Client: The target is the putative lipoprotein YbaY from Halomonas: MLPFATYLVHGVLILGQEVASFSGATVRVYIEEVSRMDAPAEILAKESISDVHHQAGKASCLDFALRAGPVDPAAHYSVRAHVDLDNNGKLDPGDLVTVESYPVLTFGHPDHVTLHVRKVE

My starting nanobody is: QVQLQESGGGLVQAGGSLRLSCAVSGSSLIPNWVGWYRQAPGKQREFVASIISSGSTDYRDSVKGRFTISRDNAKNTVYLQMNSLKPEDTAVYYCNAHFISVRDDYRIPNYWGQGTQVTVSS

Backbone model:
């Protein structure tokens, strides 16, 4: 892994049939350095996709790509997503977020992920 | 404080089996994600296998069919069953656990164990 290289991470965000309908949402996707409990995560890459819609009862997906670099080969990086239903940039109850870790980039992890989201309670 | 303790390493002949354990202590919470990694001398640490809290697994291609990751939530312990071991599996094996918090902001704190040595003789 070259220390100054730019990497392309691809993925799909799955919106399952169980996900309630919404319109006009902003989907925010991040690659973050995964931190210890006592430190904030550092964002390596960020993308936003506006005007996203979903119909309950149908499965749909949203393709995305992020350019990231440089990386620390000893660090963990993970992809997360936030479906921001009211477009306020905040994580609010009712929004959708990833609730699993999706490691990428270092330690031989892939550059492609399939993301699943759950409703914030 | 969360701590991870690996155990079950040792010396084994090629074709043999070992079972590694990763015990999580210092929290009653189940990790959202646990992964096994390995590092041979002079090489970079590499991903081996992972399991999420719901039980779904993933594997490095070179270990698929030989290694099985599993979990016992009652003991907060993750296992790596290693069968048909090869000399190239010789490494220190580490577990890594991720906990996801969404309370004030989205966080993924992670913790490493100290490692357990696996040596596969030809």
């Amino acid at each position: 892994m070259l220390p100054f290289a730019t990497y392309l991470v691809h993925g799909v965000l799955i919106l399952g049939q169980e996900v309630a309908s919404f319109s006009g949402a902003t989907v925010r996707v991040y690659i973050e350095e995964v931190s210890r409990m006592d430190a904030p995560a550092e964002i390596l890459a960020k993308e936003s996709i506006s005007d996203v819609h979903h119909q309950a009862g149908k499965a749909s997906c949203l393709d995305f790509a992020l350019r990231a670099g440089p990386v620390d080969p000893a660090a963990h990086y993970s992809v997360r997503a936030h479906v921001d239903l009211d477009n306020n940039g905040k994580l609010d109850p009712g929004d959708l977020v990833t609730v699993e870790s999706y490691p990428v980039l270092t330690f031989g992890h892939p550059d492609h992920v399939t993301l699943h989201v759950r409703k914030v309670e | 404080q969360v701590q991870l303790q690996e155990s079950g390493g040792g010396l084994v002949q090629a074709g043999g089996s070992l079972r590694l354990s990763c015990a999580v202590s210092g929290s009653s919470l189940i990790p959202n994600w646990v992964g096994w990694y390995r590092q041979a001398p002079g090489k970079q640490r590499e991903f081996v296998a992972s399991i999420i809290s719901s039980g779904s697994t993933d594997y490095r291609d070179s270990v698929k069919g030989r290694f099985t990751i599993s979990r016992d939530n009652a003991k907060n312990t993750v296992y790596l069953q290693m069968n048909s071991l090869k000399p190239e599996d010789t490494a220190v094996y580490y577990c890594n656990a991720h906990f996801i918090s969404v309370r004030d902001d989205y966080r993924i704190p992670n913790y490493w164990g100290q490692g357990t040595q696996v040596t596969v003789s030809s």

How does it sit?

Consultant: All structures and binding effects here are predicted, not measured. Numbering runs sequentially along each chain. The binder's CDR3 lies across two target loops, around Val34 to Met37 and Thr98 to Ser101, and CDR1 and CDR2 also reach the latter. Framework residues Tyr37, Arg45, Phe47 and Trp112 cover target His76, Phe107 and His109.

Client: What does Ile100His do in CDR3?

Consultant: It is predicted to be damaging. Isoleucine rests against target Val99 and Glu100. Polar histidine may suit that spot less, but this design has no reliable pose to inspect.

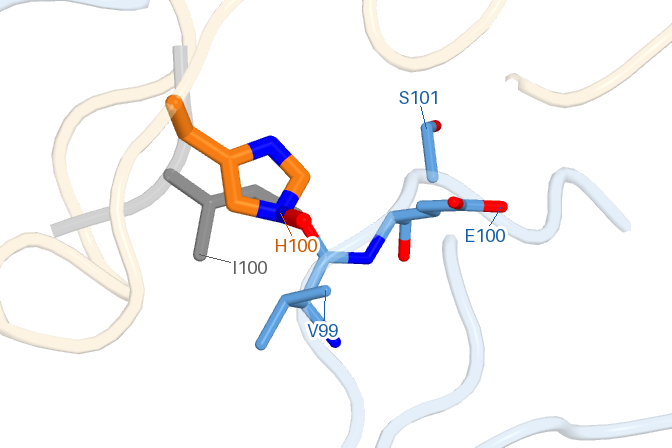
Ile100His near target Val99 and Glu100, with the old side chain gray, the new one orange and target residues blue. Each close-up shows one of several predicted models, with close polar atoms joined by dashes; a bond that most other predictions lack is treated as absent in the text.

Client: And Tyr106Phe, in the same loop?

Consultant: Predicted affinity is lower. Tyrosine touches target Arg80 and hydrogen-bonds to Thr98. Losing the hydroxyl could matter, though phenylalanine's placement is uncertain.

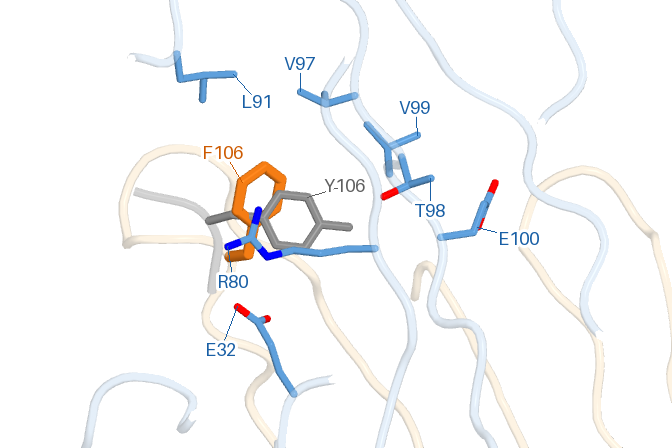
Tyr106Phe near target Arg80 and Thr98.

Client: What about Tyr106Ile?

Consultant: The calculation disfavors it too. Both ring and hydroxyl go, and the modelled complex is too uncertain to show what replaces their contacts.

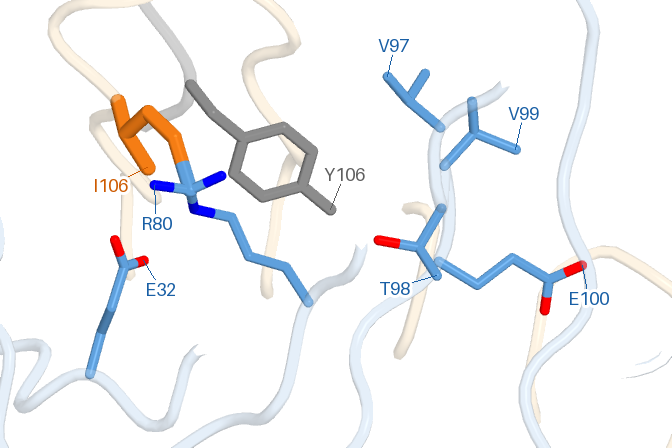
Tyr106Ile near target Arg80, Val97 and Thr98.

Client: Asn32Tyr, in CDR1?

Consultant: Computed binding goes down. Asparagine hydrogen-bonds to the backbone of target Val99. A bulky ring probably cannot copy that, although no dependable pose confirms it.

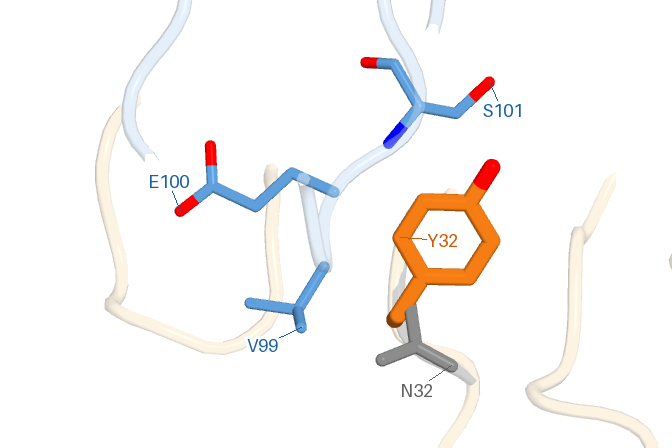
Asn32Tyr laid onto the parent's pose, near target Val99 and Glu100.

Client: Pro109Thr, in CDR3?

Consultant: Predicted affinity is far higher, and this design becomes the parent. Proline touches only target Met37, whereas threonine also reaches Ser35 and Arg36. Binder Tyr106 leaves target Arg80 and Thr98 for hydrophobic Leu91, Val97 and Val99. Removing proline's backbone constraint may let the loop settle better.

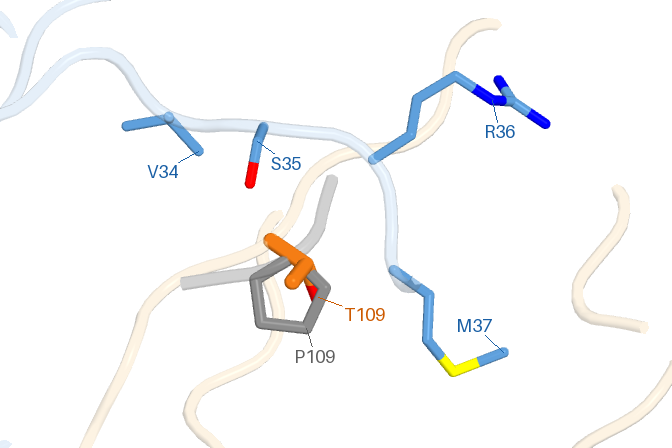
Pro109Thr near target Ser35, Arg36 and Met37.

Client: Ile108Leu, next door?

Consultant: It is predicted to stabilize the complex and is carried forward. Both isomers contact target Val34 and Ser101. Binder His98 now meets Val34, and binder Asp105 gains a backbone hydrogen bond to target Arg80, while some packing on target Glu100 and Ser35 goes. Branching farther from the backbone may ease the fit.

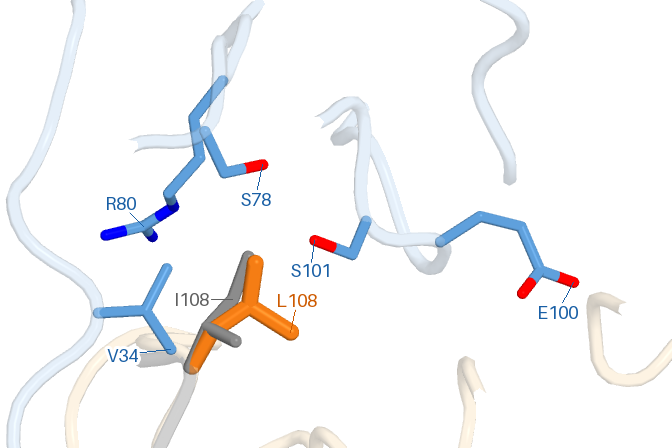
Ile108Leu near target Val34 and Ser101.

Client: How does Trp33Tyr fare in CDR1?

Consultant: The calculation favors it, so it joins the parent. The smaller ring keeps target Ser101 and Pro103 but gives up His109, while binder His98 gains contact with target His76. One aromatic ring seems sufficient here.

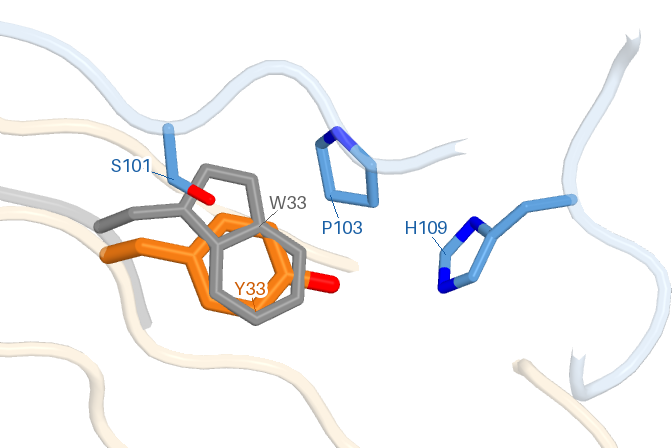
Trp33Tyr near target Ser101, Pro103 and His109.

Client: Tyr106Glu?

Consultant: It is predicted to be severely damaging. In this parent, tyrosine lies on target Leu91, Val97, Val99 and Val120. Glutamate abandons them for a salt bridge with target Arg80, and binder Arg107 loses hydrogen bonds to target Ser35 and Ala39. The charge pair apparently cannot repay those losses.

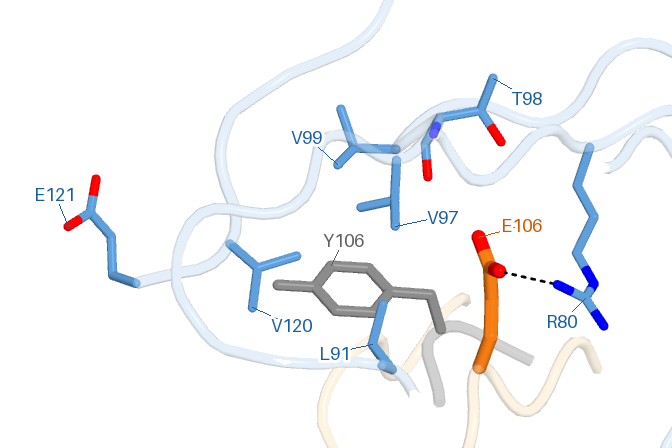
Tyr106Glu near target Arg80, Leu91, Val97, Val99 and Val120.

Client: What if Leu108Ile restores the original residue?

Consultant: Computed binding drops, so leucine stays. Contacts with target Val34 and Ser101 persist, but binder Asp105 loses its bond to target Arg80, and binder Thr109 leaves target Arg36 and Met37. Side-chain shape here seems to position the neighbors.

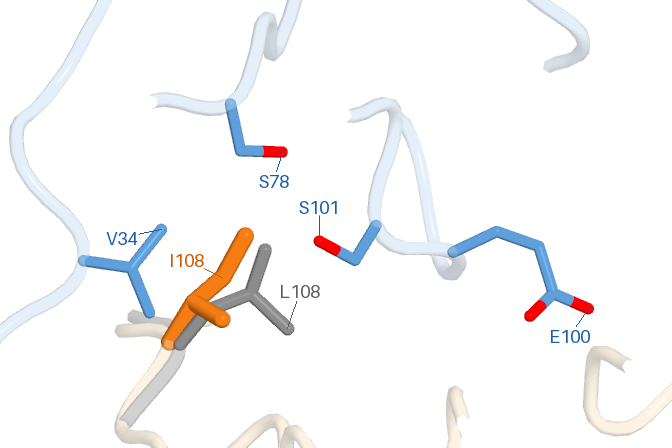
Leu108Ile near target Val34 and Ser101.

Client: Ser54Asn, in CDR2?

Consultant: It is predicted to be tolerated, with little change, and the parent stands. Either residue only grazes target Glu100, which probably explains the indifference.

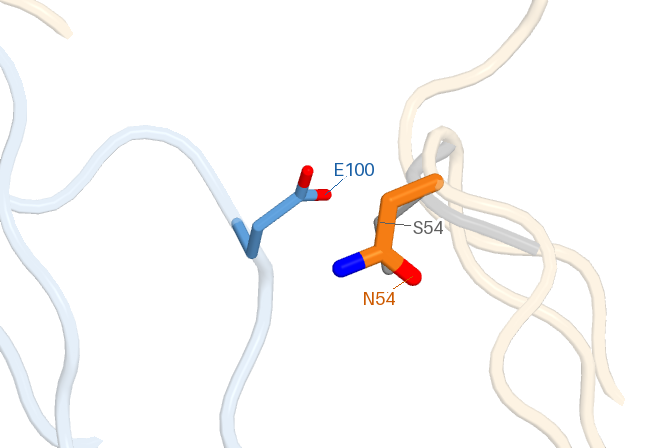
Ser54Asn near target Glu100.

Client: Asn32Asp?

Consultant: This replacement is predicted to destabilize the complex. The hydrogen bond to target Val99 disappears, and binder Ile52 and Ser53 lose hold of target Glu100. Aspartate has asparagine's size but lacks its amide donor, and Glu100 may repel its charge.

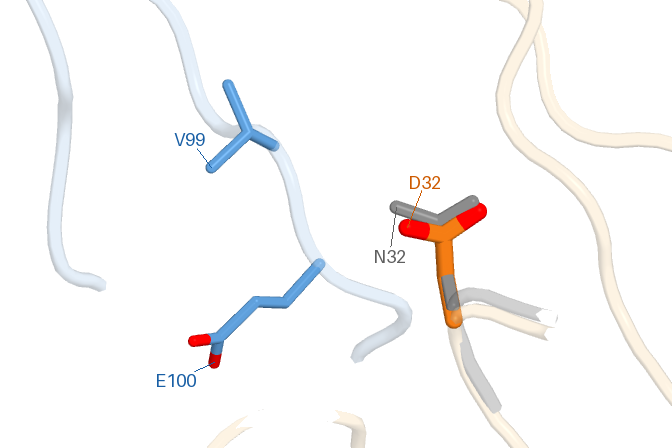
Asn32Asp near target Val99 and Glu100.

Client: And Leu108Lys?

Consultant: Predicted affinity is far lower. Lysine still touches target Val34 and gains a salt bridge to target Glu32 and a hydrogen bond to Ser78. However, its charge sits close to target Arg80, and the binder loses some packing on Val99 and Leu91. Repulsion and the cost of burying charge plausibly outweigh the new bonds.

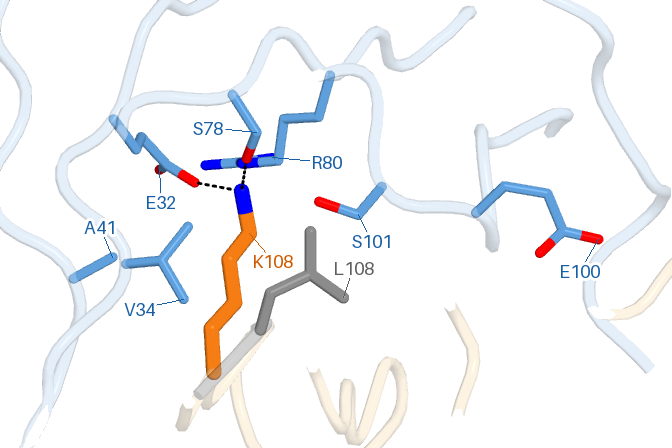
Leu108Lys near target Glu32, Val34, Ser78 and Arg80.

Client: Ile52Arg, in CDR2?

Consultant: Computed binding is about the same, so isoleucine stays. Arginine keeps contact with target Glu100, adds Tyr102 and hydrogen-bonds to the backbone of Ser101. The contacts do not explain why these additions bring no gain.

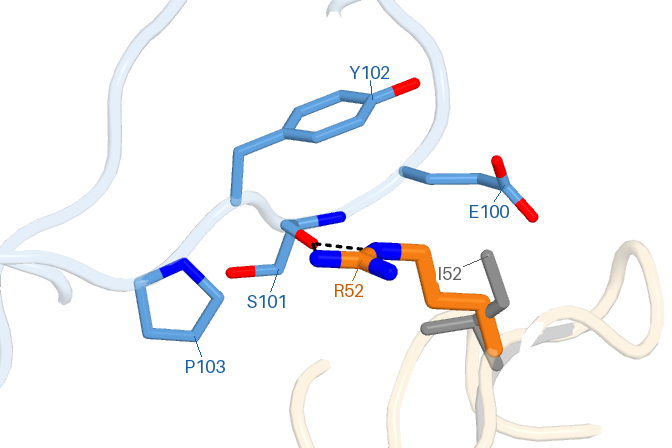
Ile52Arg near target Glu100, Ser101 and Tyr102.

Client: How does Asn32Tyr do on the current parent?

Consultant: The calculation strongly disfavors it. Tyrosine leans on target Val99 without the hydrogen bond to its backbone. Aspartate also loses that bond, which suggests it matters more than added bulk.

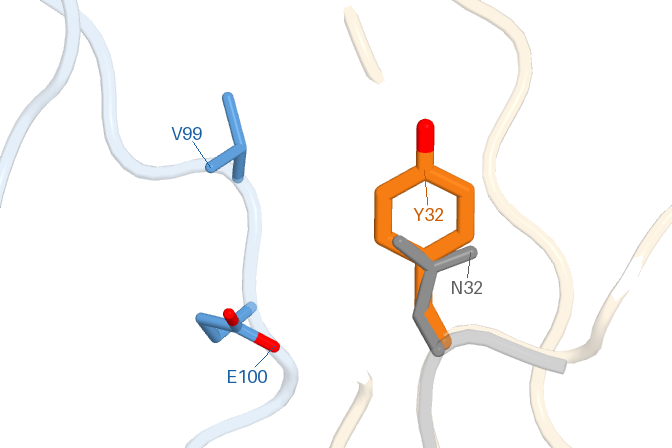
Asn32Tyr near target Val99 and Glu100.

Client: Tyr106Met?

Consultant: Predicted affinity is lower. Methionine keeps target Leu91 and Val97 and touches Arg80, but misses Val99 and Val120, while binder Asp105 and Arg107 lose hydrogen bonding. A flexible hydrophobic chain seems only a partial substitute for the ring.

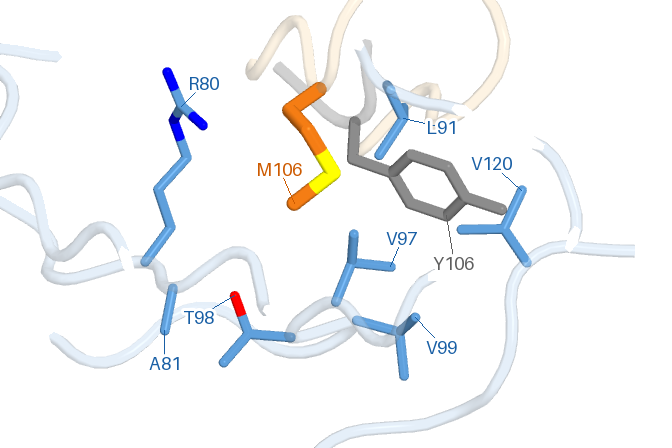
Tyr106Met near target Arg80, Leu91, Val97, Val99 and Val120.

Client: Which design comes out best overall?

Consultant: Trp33Tyr+Ile108Leu+Pro109Thr, with a confidently modelled interface and predicted affinity far above the start: QVQLQESGGGLVQAGGSLRLSCAVSGSSLIPNYVGWYRQAPGKQREFVASIISSGSTDYRDSVKGRFTISRDNAKNTVYLQMNSLKPEDTAVYYCNAHFISVRDDYRLTNYWGQGTQVTVSS

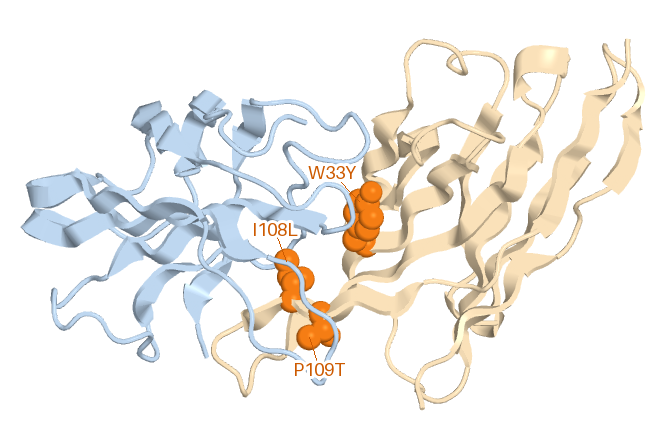
The whole complex, target pale blue and binder pale orange, with the Trp33Tyr+Ile108Leu+Pro109Thr side chains as orange spheres.

Client: So what does this target want from a binder?

Consultant: The predictions favor a CDR3 with Tyr106 covering target Leu91, Val97, Val99 and Val120, Leu108 against target Val34 and Ser101, and Thr109 along target Arg36 and Met37. In CDR1, they favor Asn32's neutral amide at the target's Val99 backbone and Tyr33's single ring on target Ser101 and Pro103. Binder His98, Asn110 and the framework patch also make contacts, though no replacement tests them. CDR2 positions 52 and 54 appear more permissive.

The calculation argues against proline at binder position 109, isoleucine at 108, histidine at 100, and the alternatives tried at 32 and 106. It is especially hard on the charges placed at hydrophobic contacts, glutamate at 106 and lysine at 108, even though each forms a salt bridge.